# Swaps in an antibody Fv against an Enterobacterales immunity protein

The target is an immunity protein from Enterobacterales: MIDLDRLAKEENISDVIAFLVRGEGGFGYPQMDRFFSRHNFSVIGNGEFIRVFEQLRQNGIVVWGDKMLVKKGPNWKEPKFVTEKKYGIE

The starting Fv, with VH and VL each numbered sequentially, is: VH: EVKLEESGGGLVQPGGSMKLSCVASGFPDGTKTFNWVRQSPEKGLEWVAEILLLPDFDVTYYAESVKGRFTISSDKSKRSVYLQMNNLRAEDTGIYFCSLLSSLFQYWGQGTLVTVSS VL: QAVVTQESALTTSPGETVTLTCRSSTGAVTDNDYANWVQEKPDHLFTGLIGGTSDRFPGVPARFSGSLIGDKAALTITGAQTDDEAIYFCALWLGGDLVFGGGTKLTVL

Predicted starting complex, target first:
């Protein structure tokens, strides 16, 4: 069982967002909001999630799809904690 | 066409167990989450559980009223989602719906009735 | 423990515009609550209408629109039809959980 509270709190928000959108078909922005609300609420409450998300969008890491869907952007890359197998992912 | 079909409901005594199934056909792109929602005359619509399907593992969430008693799970090869319900109480009586609740679309099954009564 | 509140019943006539509202006990409803609207018809036939406050799901007629009005989420039916007679639930994502309102029974006479 992966410790999602630890992952969401210890990793950079940008890397967690990149992780959530890795799957085929993208990931819904409201679901991303709920993920952080459940596992690291402070970044929702202080507005950091919104600011980091917009930065990732401006940098081409993620892009908008239809109806608040978030997809990998042209500059997306595997988060470091995945490539280093920090949590046993992949 | 997306279709959700629930099954497994019926009559059960308090303290008993029951497993509900939901078979989904025609998954839309971006389908990542399934929910169980129940409806009763006393409480109306009540969210019960959510399963978030990630490539490497599933994430589950529960309403406080069912936490520790209910388990949501999935079998992607069968396009199925399950709700294992243990230690059932009269207040768990209702029609249980499997639903896809996302930013892109929203689909509901026709429901399966669960009656918890002596 | 959050409570979501809707009008219990509303009556309208064909061709009229009617607005249903959705209030949260936790404070003003914002776009970050991702208000959802769902229609229930007999027997327990649920159809999703609106998500994310204002986004119509595929196939939903344009006469249904979602918005924020003051502190509430709102569903507006512009040019109500007799087939719109139904129960309408709103739902808000509050603290990660989905919380439904009690539903509004809309009668179209």
């Amino acid at each position: 069982m992966i410790d999602l509270d630890r992952l969401a709190k210890e990793e950079n928000i940008s890397d967690v967002i990149a992780f959530l959108v890795r799957g085929e078909g993208g990931f819904g922005y409201p679901q991303m909001d709920r993920f952080f609300s459940r596992h690291n609420f402070s970044v929702i409450g202080n507005g950091e999630f919104i600011r980091v998300f917009e930065q990732l969008r401006q940098n081409g890491i993620v892009v908008w799809g239809d109806k608040m869907l978030v997809k990998k952007g042209p500059n997306w890359k595997e988060p470091k904690f995945v490539t280093e197998k920090k949590y046993g992912i992949e | 066409e997306v279709k959700l079909e629930e099954s497994g409901g019926g009559l059960v005594q308090p303290g008993g167990s029951m497993k509900l199934s939901c078979v989904a056909s025609g998954f839309p792109d971006g389908t990542k989450t399934f929910n169980w929602v129940r409806q009763s005359p006393e409480k109306g619509l009540e969210w019960v559980a959510e399963i978030l399907l990630l490539p490497d593992f599933d994430v589950t969430y529960y309403a406080e009223s069912v936490k520790g008693r209910f388990t949501i799970s999935s079998d992607k090869s069968k396009r199925s989602v399950y709700l294992q319900m243990n230690n059932l109480r009269a207040e768990d009586t209702g029609i249980y719906f499997c639903s896809l609740l996302s930013s892109l679309f929203q689909y509901w099954g026709q429901g399966t009735l669960v009656t918890v009564s002596s | 423990q959050a409570v979501v509140t809707q009008e219990s019943a509303l009556t309208t006539s064909p061709g009229e515009t009617v607005t249903l509202t959705c209030r949260s006990s936790t404070g003003a409803v914002t776009d970050n609550d991702y208000a959802n609207w769902v229609q229930e018809k007999p027997d327990h036939l649920f159809t999703g209408l609106i998500g994310g406050t204002s986004d119509r799901f595929p196939g939903v007629p344009a006469r249904f629109s979602g918005s924020l009005i003051g502190d509430k989420a709102a569903l507006t039916i512009t040019g109500a039809q007799t087939d719109d007679e139904a129960i309408y639930f709103c739902a808000l994502w509050l603290g990660g959980d989905l919380v439904f309102g009690g539903g509004t029974k809309l009668t179209v006479l």

All structures and binding outcomes here come from a model, and none has been measured.

## VH Leu52 to Ile, Leu54 to Val and Ser103 to His

What happens when two conservative CDR-H2 swaps accompany a histidine in CDR-H3?

The mutant is predicted to bind far worse than the start. VH Ile52 still rests on target Phe27, while VH Val54 loses a faint touch with target Phe19. VH Ser103 hydrogen-bonds to the backbone of target Lys67; histidine gives up that bond and packs against target Gly28, Pro30 and Met68. No single swap can be blamed.

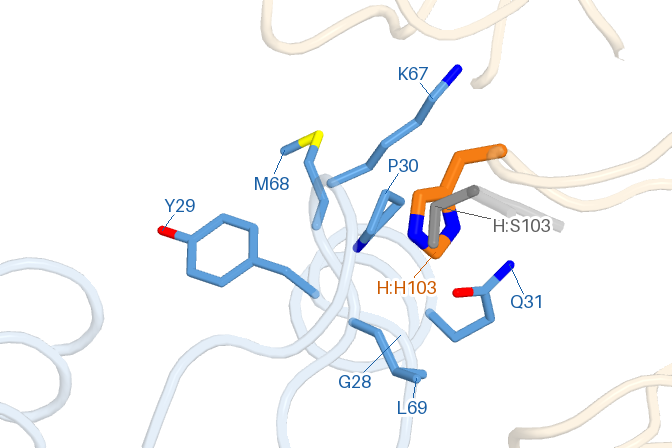
VH Ser103 (gray) to His (orange), with target residues including Gly28, Pro30, Lys67 and Met68 in blue. These views use one predicted model apiece and draw its polar contacts as dashes; the text goes by what most predictions agree on, which may be fewer bonds.

## VH Asp56 to Lys

How does reversing this CDR-H2 charge affect the design?

The swap is computed to be unfavorable. The aspartate forms a salt bridge with target Arg22 and lies against target Ile89, whereas lysine only grazes target Glu90. The likely cost is trading an attractive charge pair for a positive charge near an arginine.

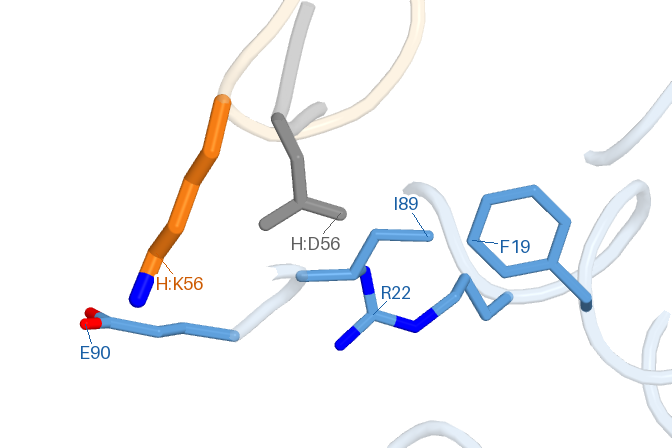
VH Asp56 to Lys, with target Arg22, Ile89 and Glu90.

## VH Ser103 to Arg

What does a long, charged side chain do at this CDR-H3 position?

It is predicted to be severely damaging. Arginine lies against target Lys67 and Met68 but lacks the serine's backbone hydrogen bond and its contact with target Pro30. VH Leu52 also leaves target Phe27, and VH Leu104 leaves target Leu69. A positive charge beside target Lys67 may be the problem.

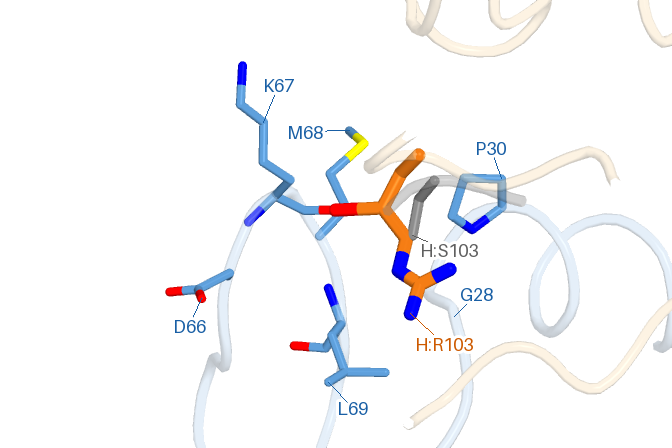
VH Ser103 to Arg, with target Pro30, Lys67, Met68 and Leu69.

## VH Gly30 to Ser, Leu54 to Trp and Ser102 to Asn

How does enlarging one residue in each VH loop play out?

This mutant is predicted to bind worse. VH Ser30 settles against target Gly25, which glycine hardly reaches, and VH Asn102 newly brushes target Gln31. Where VH Leu54 only skims the surface, tryptophan packs against target Phe19, Leu20, Phe27 and Phe35. All three positions gain contact, so the contacts do not explain the result.

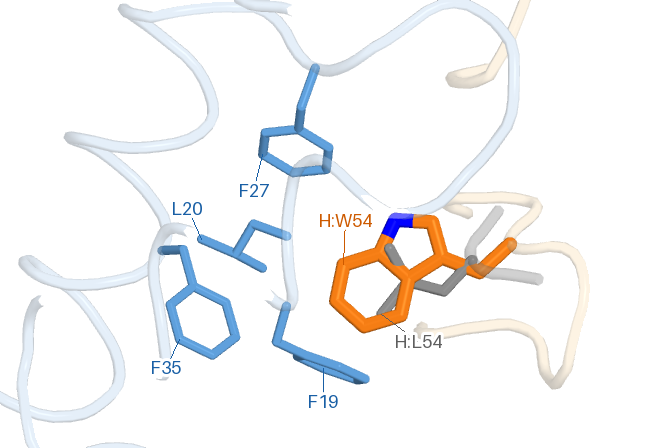
VH Leu54 to Trp, with target Phe19, Leu20, Phe27 and Phe35.

## VH Ser103 to Trp

What follows from replacing this serine with a bulky aromatic residue?

The swap is predicted to be tolerated, with no clear gain, and is not kept. Tryptophan preserves the hydrogen bond to the target Lys67 backbone and spreads over target Gly28, Pro30, Gln31, Met68 and Leu69, while VH Leu104 loses target Leu69. Size alone therefore seems not to explain the arginine result.

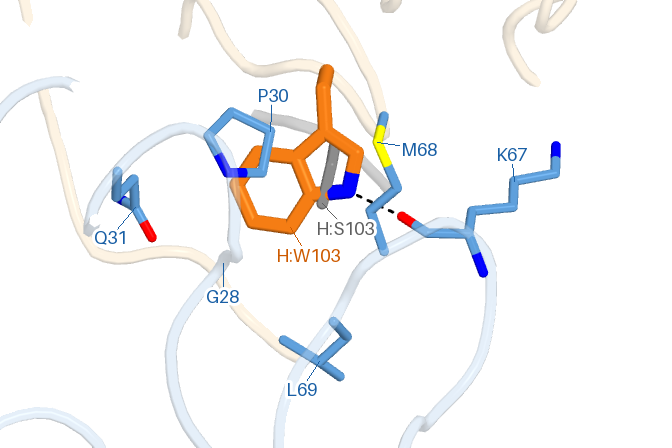
VH Ser103 to Trp, with target Pro30, Gln31, Lys67, Met68 and Leu69.

## VH Phe57 to Lys, VL Tyr34 to Met and VL Asp55 to Leu

How does the Fv fare with two aromatic residues and an acid replaced?

The combination is computed to be strongly unfavorable. Beforehand, VH Phe57 sits among target Ile2, Leu4, Phe19 and Ile89, VL Tyr34 hydrogen-bonds to target Asp33, and VL Asp55 touches target Lys67. The mutant cannot be placed reliably, so its contacts are unknown. Plausibly, lysine suits the hydrophobic patch poorly and methionine cannot stand in for the tyrosine hydroxyl.

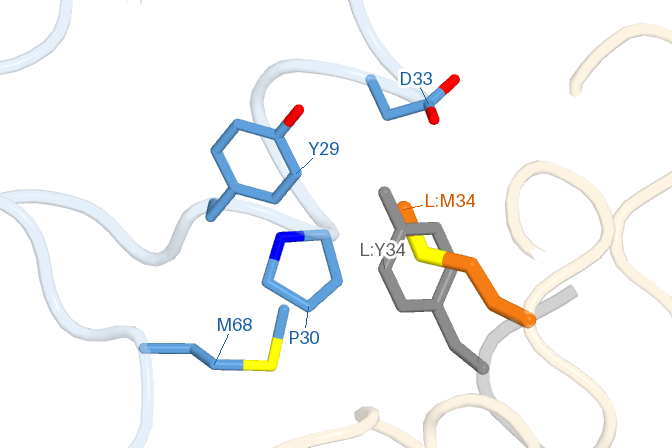
VL Tyr34 to Met, with target Tyr29, Pro30, Asp33 and Met68.

## VH Leu54 to Gln

Does a polar side chain at this CDR-H2 position change anything?

Yes, the mutant is predicted to bind much worse. Leucine only brushes target Phe19 and Phe27. Glutamine presses more closely on Phe27, but VH Phe57 loses target Ile89. An amide may be poorly suited to these aromatic surroundings, though the contacts hardly account for so large a drop.

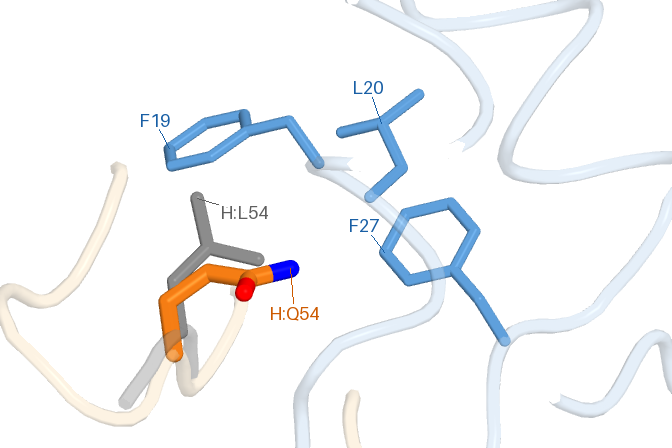
VH Leu54 to Gln, with target Phe19, Leu20 and Phe27.

## VH Ser103 to Val, VH Leu104 to Trp and VL Phe57 to Trp

What comes of adding hydrophobic bulk to CDR-H3 and CDR-L2?

Predicted binding is about the same, so the start remains the best design so far. VH Val103 loses the hydrogen bond to target Lys67, but its own backbone bonds to target Gln31. VH position 104 shifts from target Asp66, Lys67 and Leu69 to Pro30 and Met68, and VL position 57 loses its faint touch with target Lys67. Gains and losses may cancel.

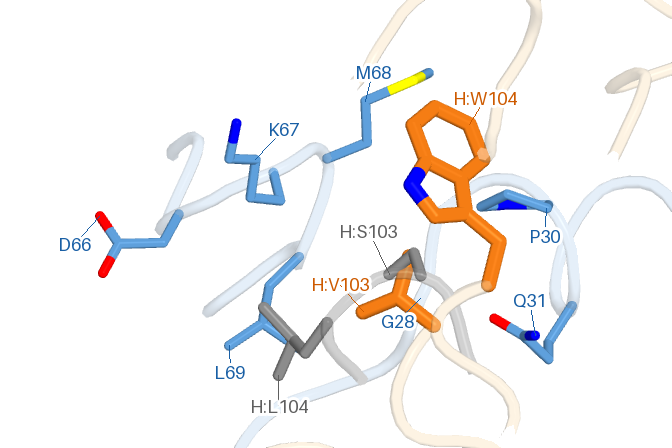
VH Ser103 to Val and Leu104 to Trp, with target Pro30, Gln31 and Asp66 through Leu69.

## VH Thr31 to Ser, VH Phe57 to Asp and VL Gly96 to Asn

What is the effect of these three polar replacements?

Together they are predicted to be damaging. VH position 31 has no stable target contact either way. VH Asp57 bonds to the backbone of target Ile2 but abandons the phenylalanine's other hydrophobic partners. VL Asn96 adds a backbone hydrogen bond to target Arg34, while neighboring VL Asp97 loses its salt bridge to target Arg38. The new bonds apparently do not repay the losses.

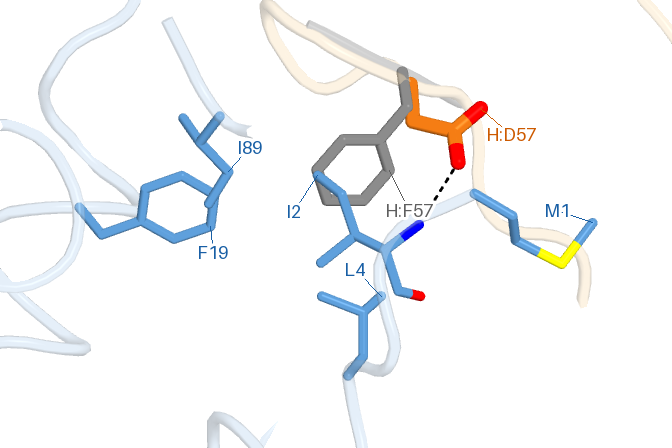
VH Phe57 to Asp, with target Ile2, Leu4, Phe19 and Ile89.

## VH Gly30 to Asn

What happens when this CDR-H1 glycine gains an amide side chain?

The swap is computed to be favorable, and the mutant becomes the best design so far. Glycine scarcely reaches target Gly25, while asparagine packs against it, perhaps filling a gap beside that loop. Serine makes this contact too in an earlier, unfavorable mutant, where the accompanying swaps may mask a benefit.

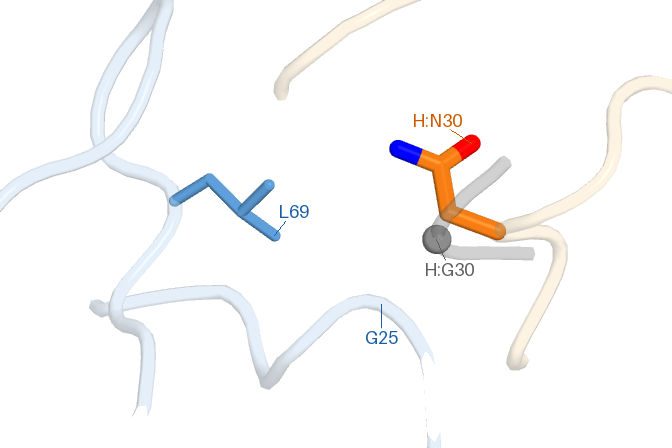
VH Gly30 to Asn, with target Gly25 and Leu69.

## VH Thr33 to Ile, Leu101 to Asp and Phe105 to Tyr

With VH Asn30 in place, how do these CDR-H1 and CDR-H3 swaps fare?

They are predicted to be advantageous, and all three join the best design so far. VH Ile33 packs against target Gln31, which threonine only grazes. Two positions without stable contacts now engage: VH Asp101 forms a salt bridge with target Arg34, and VH Tyr105 lies against target Lys67.

Elsewhere, VH Asn30 gains target Leu69, VH Lys32 gains target Phe27, and the VH Ser103 backbone bonds to target Gln31. VH Leu104 loses target Asp66, and VL Arg56 loses its backbone bond to target Lys67. The new charge pair is an appealing explanation, but no mutant isolates it.

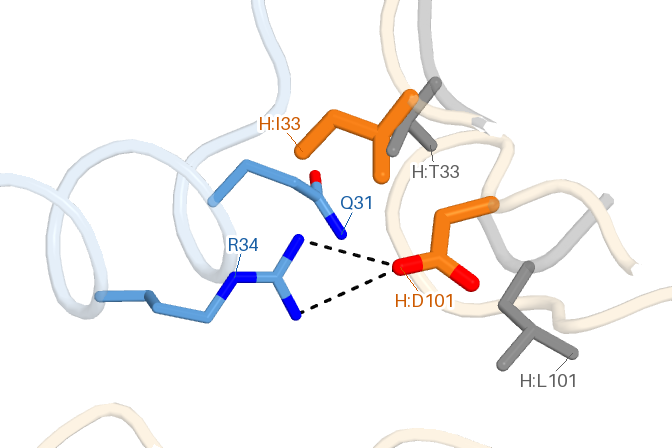
VH Thr33 to Ile and Leu101 to Asp, with target Gln31 and Arg34.

## VH Leu54 to Phe, Phe57 to Tyr and Leu104 to Tyr

How does the design respond to larger, aromatic residues at these sites?

It is predicted to bind far worse than the best design so far. VH position 54 moves from target Phe19 to Leu20 and Phe27, and VH Tyr57 loses target Leu4 and Ile89. VH position 104 exchanges target Lys67 for Pro30, while VH Ser103 loses a bond to the target Met68 backbone. The added bulk may push both loops out of register.

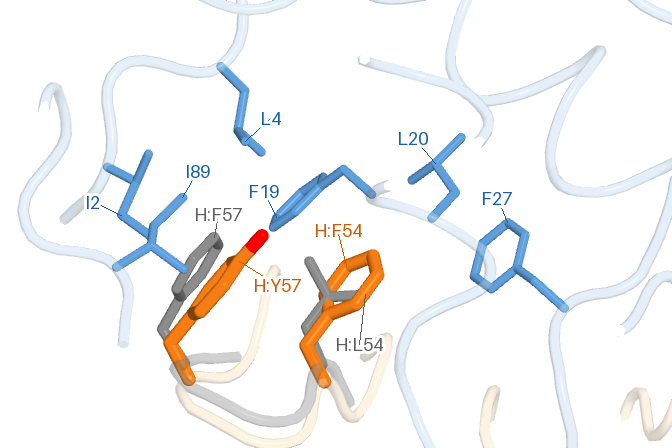
VH Phe57 to Tyr and Leu54 to Phe, with target Ile2, Leu4, Phe19, Leu20, Phe27 and Ile89.

## VH Glu50 to Ile, VH Tyr105 to Trp and VL Gly96 to Asn

What results from removing a CDR-H2 acid while enlarging two other residues?

The mutant is computed to be highly unfavorable. In the best design so far, VH Glu50 pairs with target Arg34 and Arg38, VH Tyr105 touches target Lys67, and the VL Gly96 backbone bonds to target Arg38. No dependable arrangement emerges for the mutant. Isoleucine cannot form salt bridges, which makes it a suspect, though an unproven one.

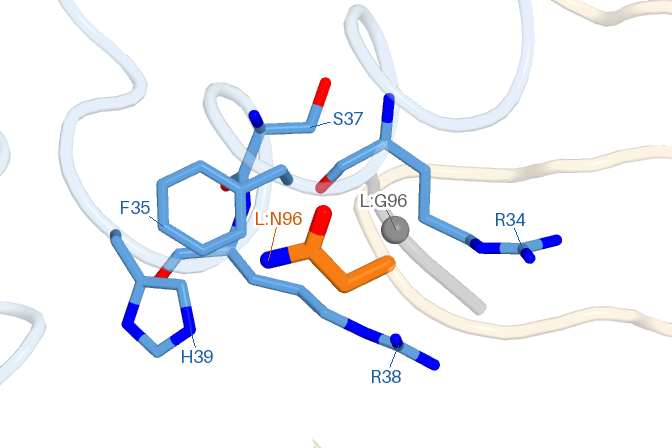
VL Gly96 to Asn, overlaid on the earlier design's pose, with target Arg34, Ser37, Arg38 and His39.

## VH Leu104 to Val, VL Tyr34 to Arg and VL Asp55 to Glu

What do a shorter hydrophobic residue, an arginine and a longer acid do together?

They are predicted to be very damaging. VH Val104 no longer packs against target Lys67 and Met68. VL Arg34 keeps target Pro30 but loses the tyrosine's hydrogen bond to target Asp33, and forms no salt bridge despite the opposite charge. VL Glu55 touches target Met68 instead of pairing with target Lys67. Matching charges seem to need the right geometry as well.

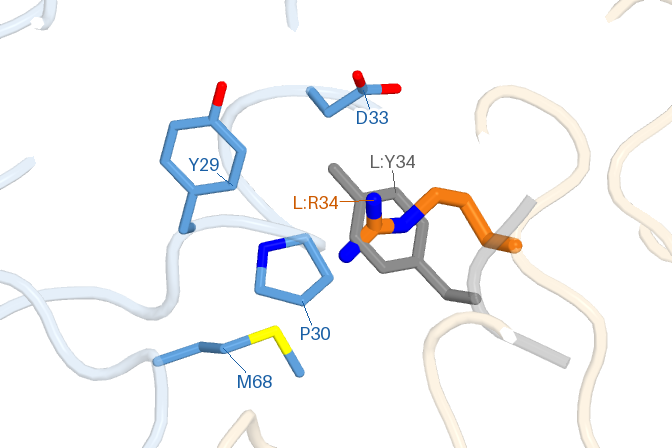
VL Tyr34 to Arg, with target Tyr29, Pro30, Asp33 and Met68.

## VH Ser103 to Asn

How does an amide compare with the hydroxyl here?

The swap is computed to be neutral, and serine stays. In the best design so far, serine hydrogen-bonds to the backbone of target Lys67, Met68 and Leu69. Asparagine bonds to that of target Asp66, Met68 and Leu69, apparently doing much the same job, although VH Tyr105 loses target Lys67.

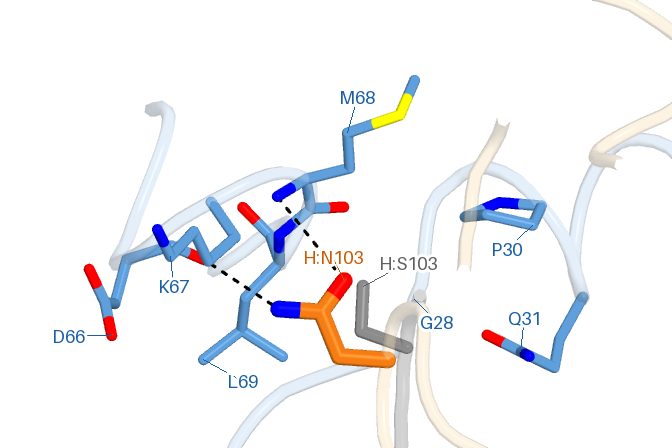
VH Ser103 to Asn, with target Gln31 and Asp66 through Leu69.

## VL Leu94 to Ile

Does the branching of this CDR-L3 side chain matter?

Predicted binding is essentially unchanged, and the swap is not kept. Neither residue makes a lasting contact with the target, which probably explains the indifference.

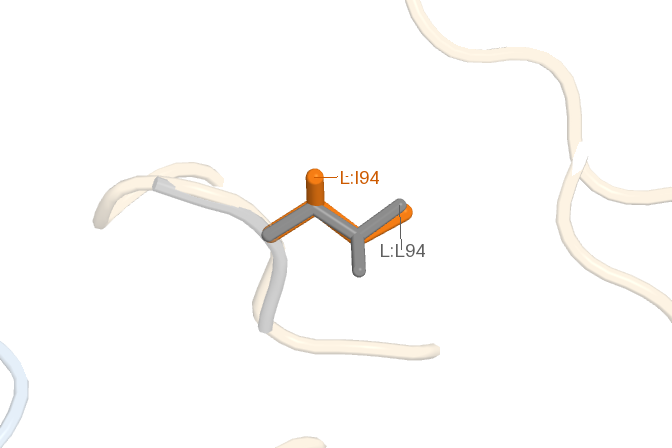
VL Leu94 to Ile, with no target residue near enough to show.

## VH Phe57 to Leu

What happens when this CDR-H2 ring becomes an aliphatic side chain?

Leucine is predicted to be tolerated, without a gain, so phenylalanine stays. Of the ring's partners, target Ile2, Leu4, Phe19 and Ile89, leucine keeps only Ile2. Full coverage of this patch thus appears dispensable.

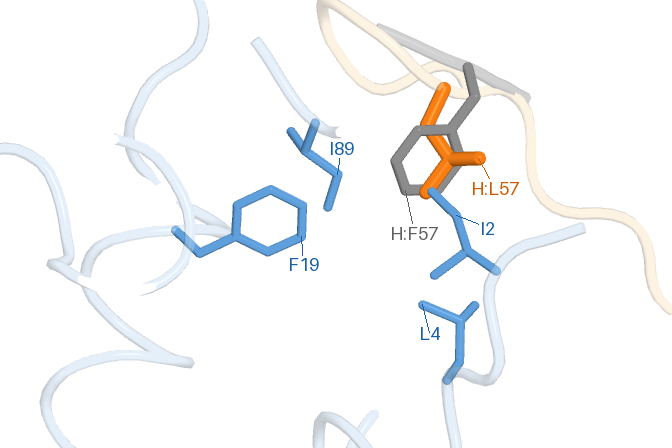
VH Phe57 to Leu, with target Ile2, Leu4, Phe19 and Ile89.

## VH Glu50 to Tyr, VH Phe57 to Val and VL Gly96 to Ala

How do these CDR-H2 and CDR-L3 swaps work out together?

The mutant is predicted to bind much worse, and its position on the target is uncertain. Tyrosine cannot reproduce the salt bridges from VH Glu50 to target Arg34 and Arg38, valine offers the hydrophobic patch less surface, and alanine may constrain the VL backbone that bonds to target Arg38. Any of these could contribute.

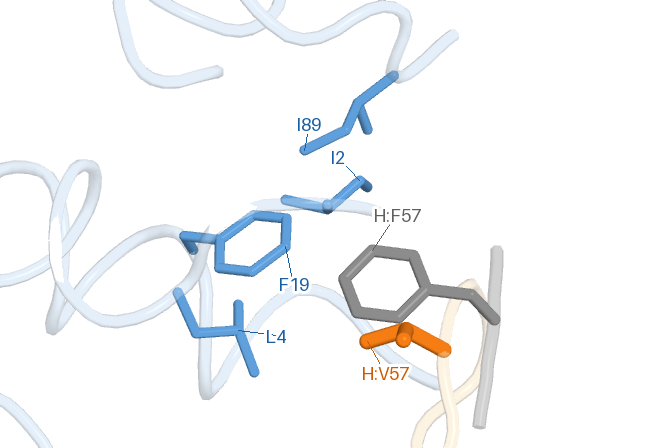
VH Phe57 to Val, overlaid on the earlier design's pose, with target Ile2, Leu4, Phe19 and Ile89.

## What this target wants from a binder

The best design overall carries VH Gly30 to Asn, Thr33 to Ile, Leu101 to Asp and Phe105 to Tyr. It is predicted to bind far better than the start, with a confidently modelled interface.

Its sequence is: VH: EVKLEESGGGLVQPGGSMKLSCVASGFPDNTKIFNWVRQSPEKGLEWVAEILLLPDFDVTYYAESVKGRFTISSDKSKRSVYLQMNNLRAEDTGIYFCSLDSSLYQYWGQGTLVTVSS VL: QAVVTQESALTTSPGETVTLTCRSSTGAVTDNDYANWVQEKPDHLFTGLIGGTSDRFPGVPARFSGSLIGDKAALTITGAQTDDEAIYFCALWLGGDLVFGGGTKLTVL

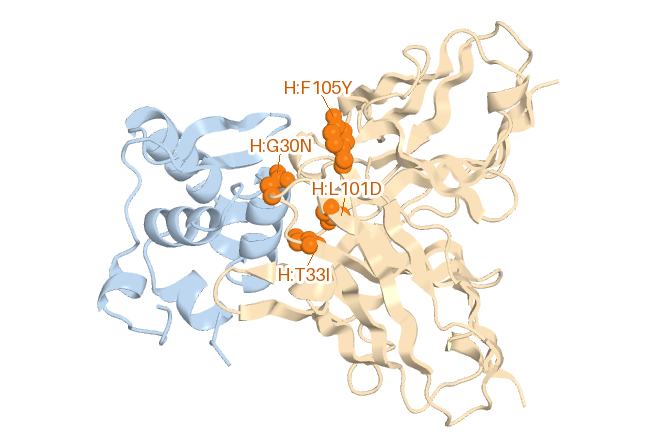
The whole final complex, with the target pale blue, the binder pale orange and the side chains that differ from the start as orange spheres.

The predictions favor acids facing the target's basic residues: VH Glu50 at target Arg34 and Arg38, VH Asp101 at target Arg34, VH Asp56 at target Arg22, and VL Asp55 at target Lys67. Of these, only VH Asp56 is tested alone.

They also favor hydrophobic CDR-H2 residues against target Ile2, Phe19 and Phe27, namely leucines at VH 52 and 54 and phenylalanine or leucine at VH 57. VH 103 accepts serine, asparagine or tryptophan, all uncharged and able to bond to the target backbone. VL Tyr34 supplies a hydrogen bond to target Asp33. Added packing is favored from VH Asn30 and, as a group with VH Asp101, from VH Ile33 and Tyr105.

The predictions argue against lysine at VH 56, arginine at VH 103 and glutamine at VH 54. Combined swaps also warn, less conclusively, against replacing VH Glu50 or VL Tyr34, putting a charge at VH 57, or resizing VH 54 or VL 96. Extra contact alone does not reliably improve predicted binding.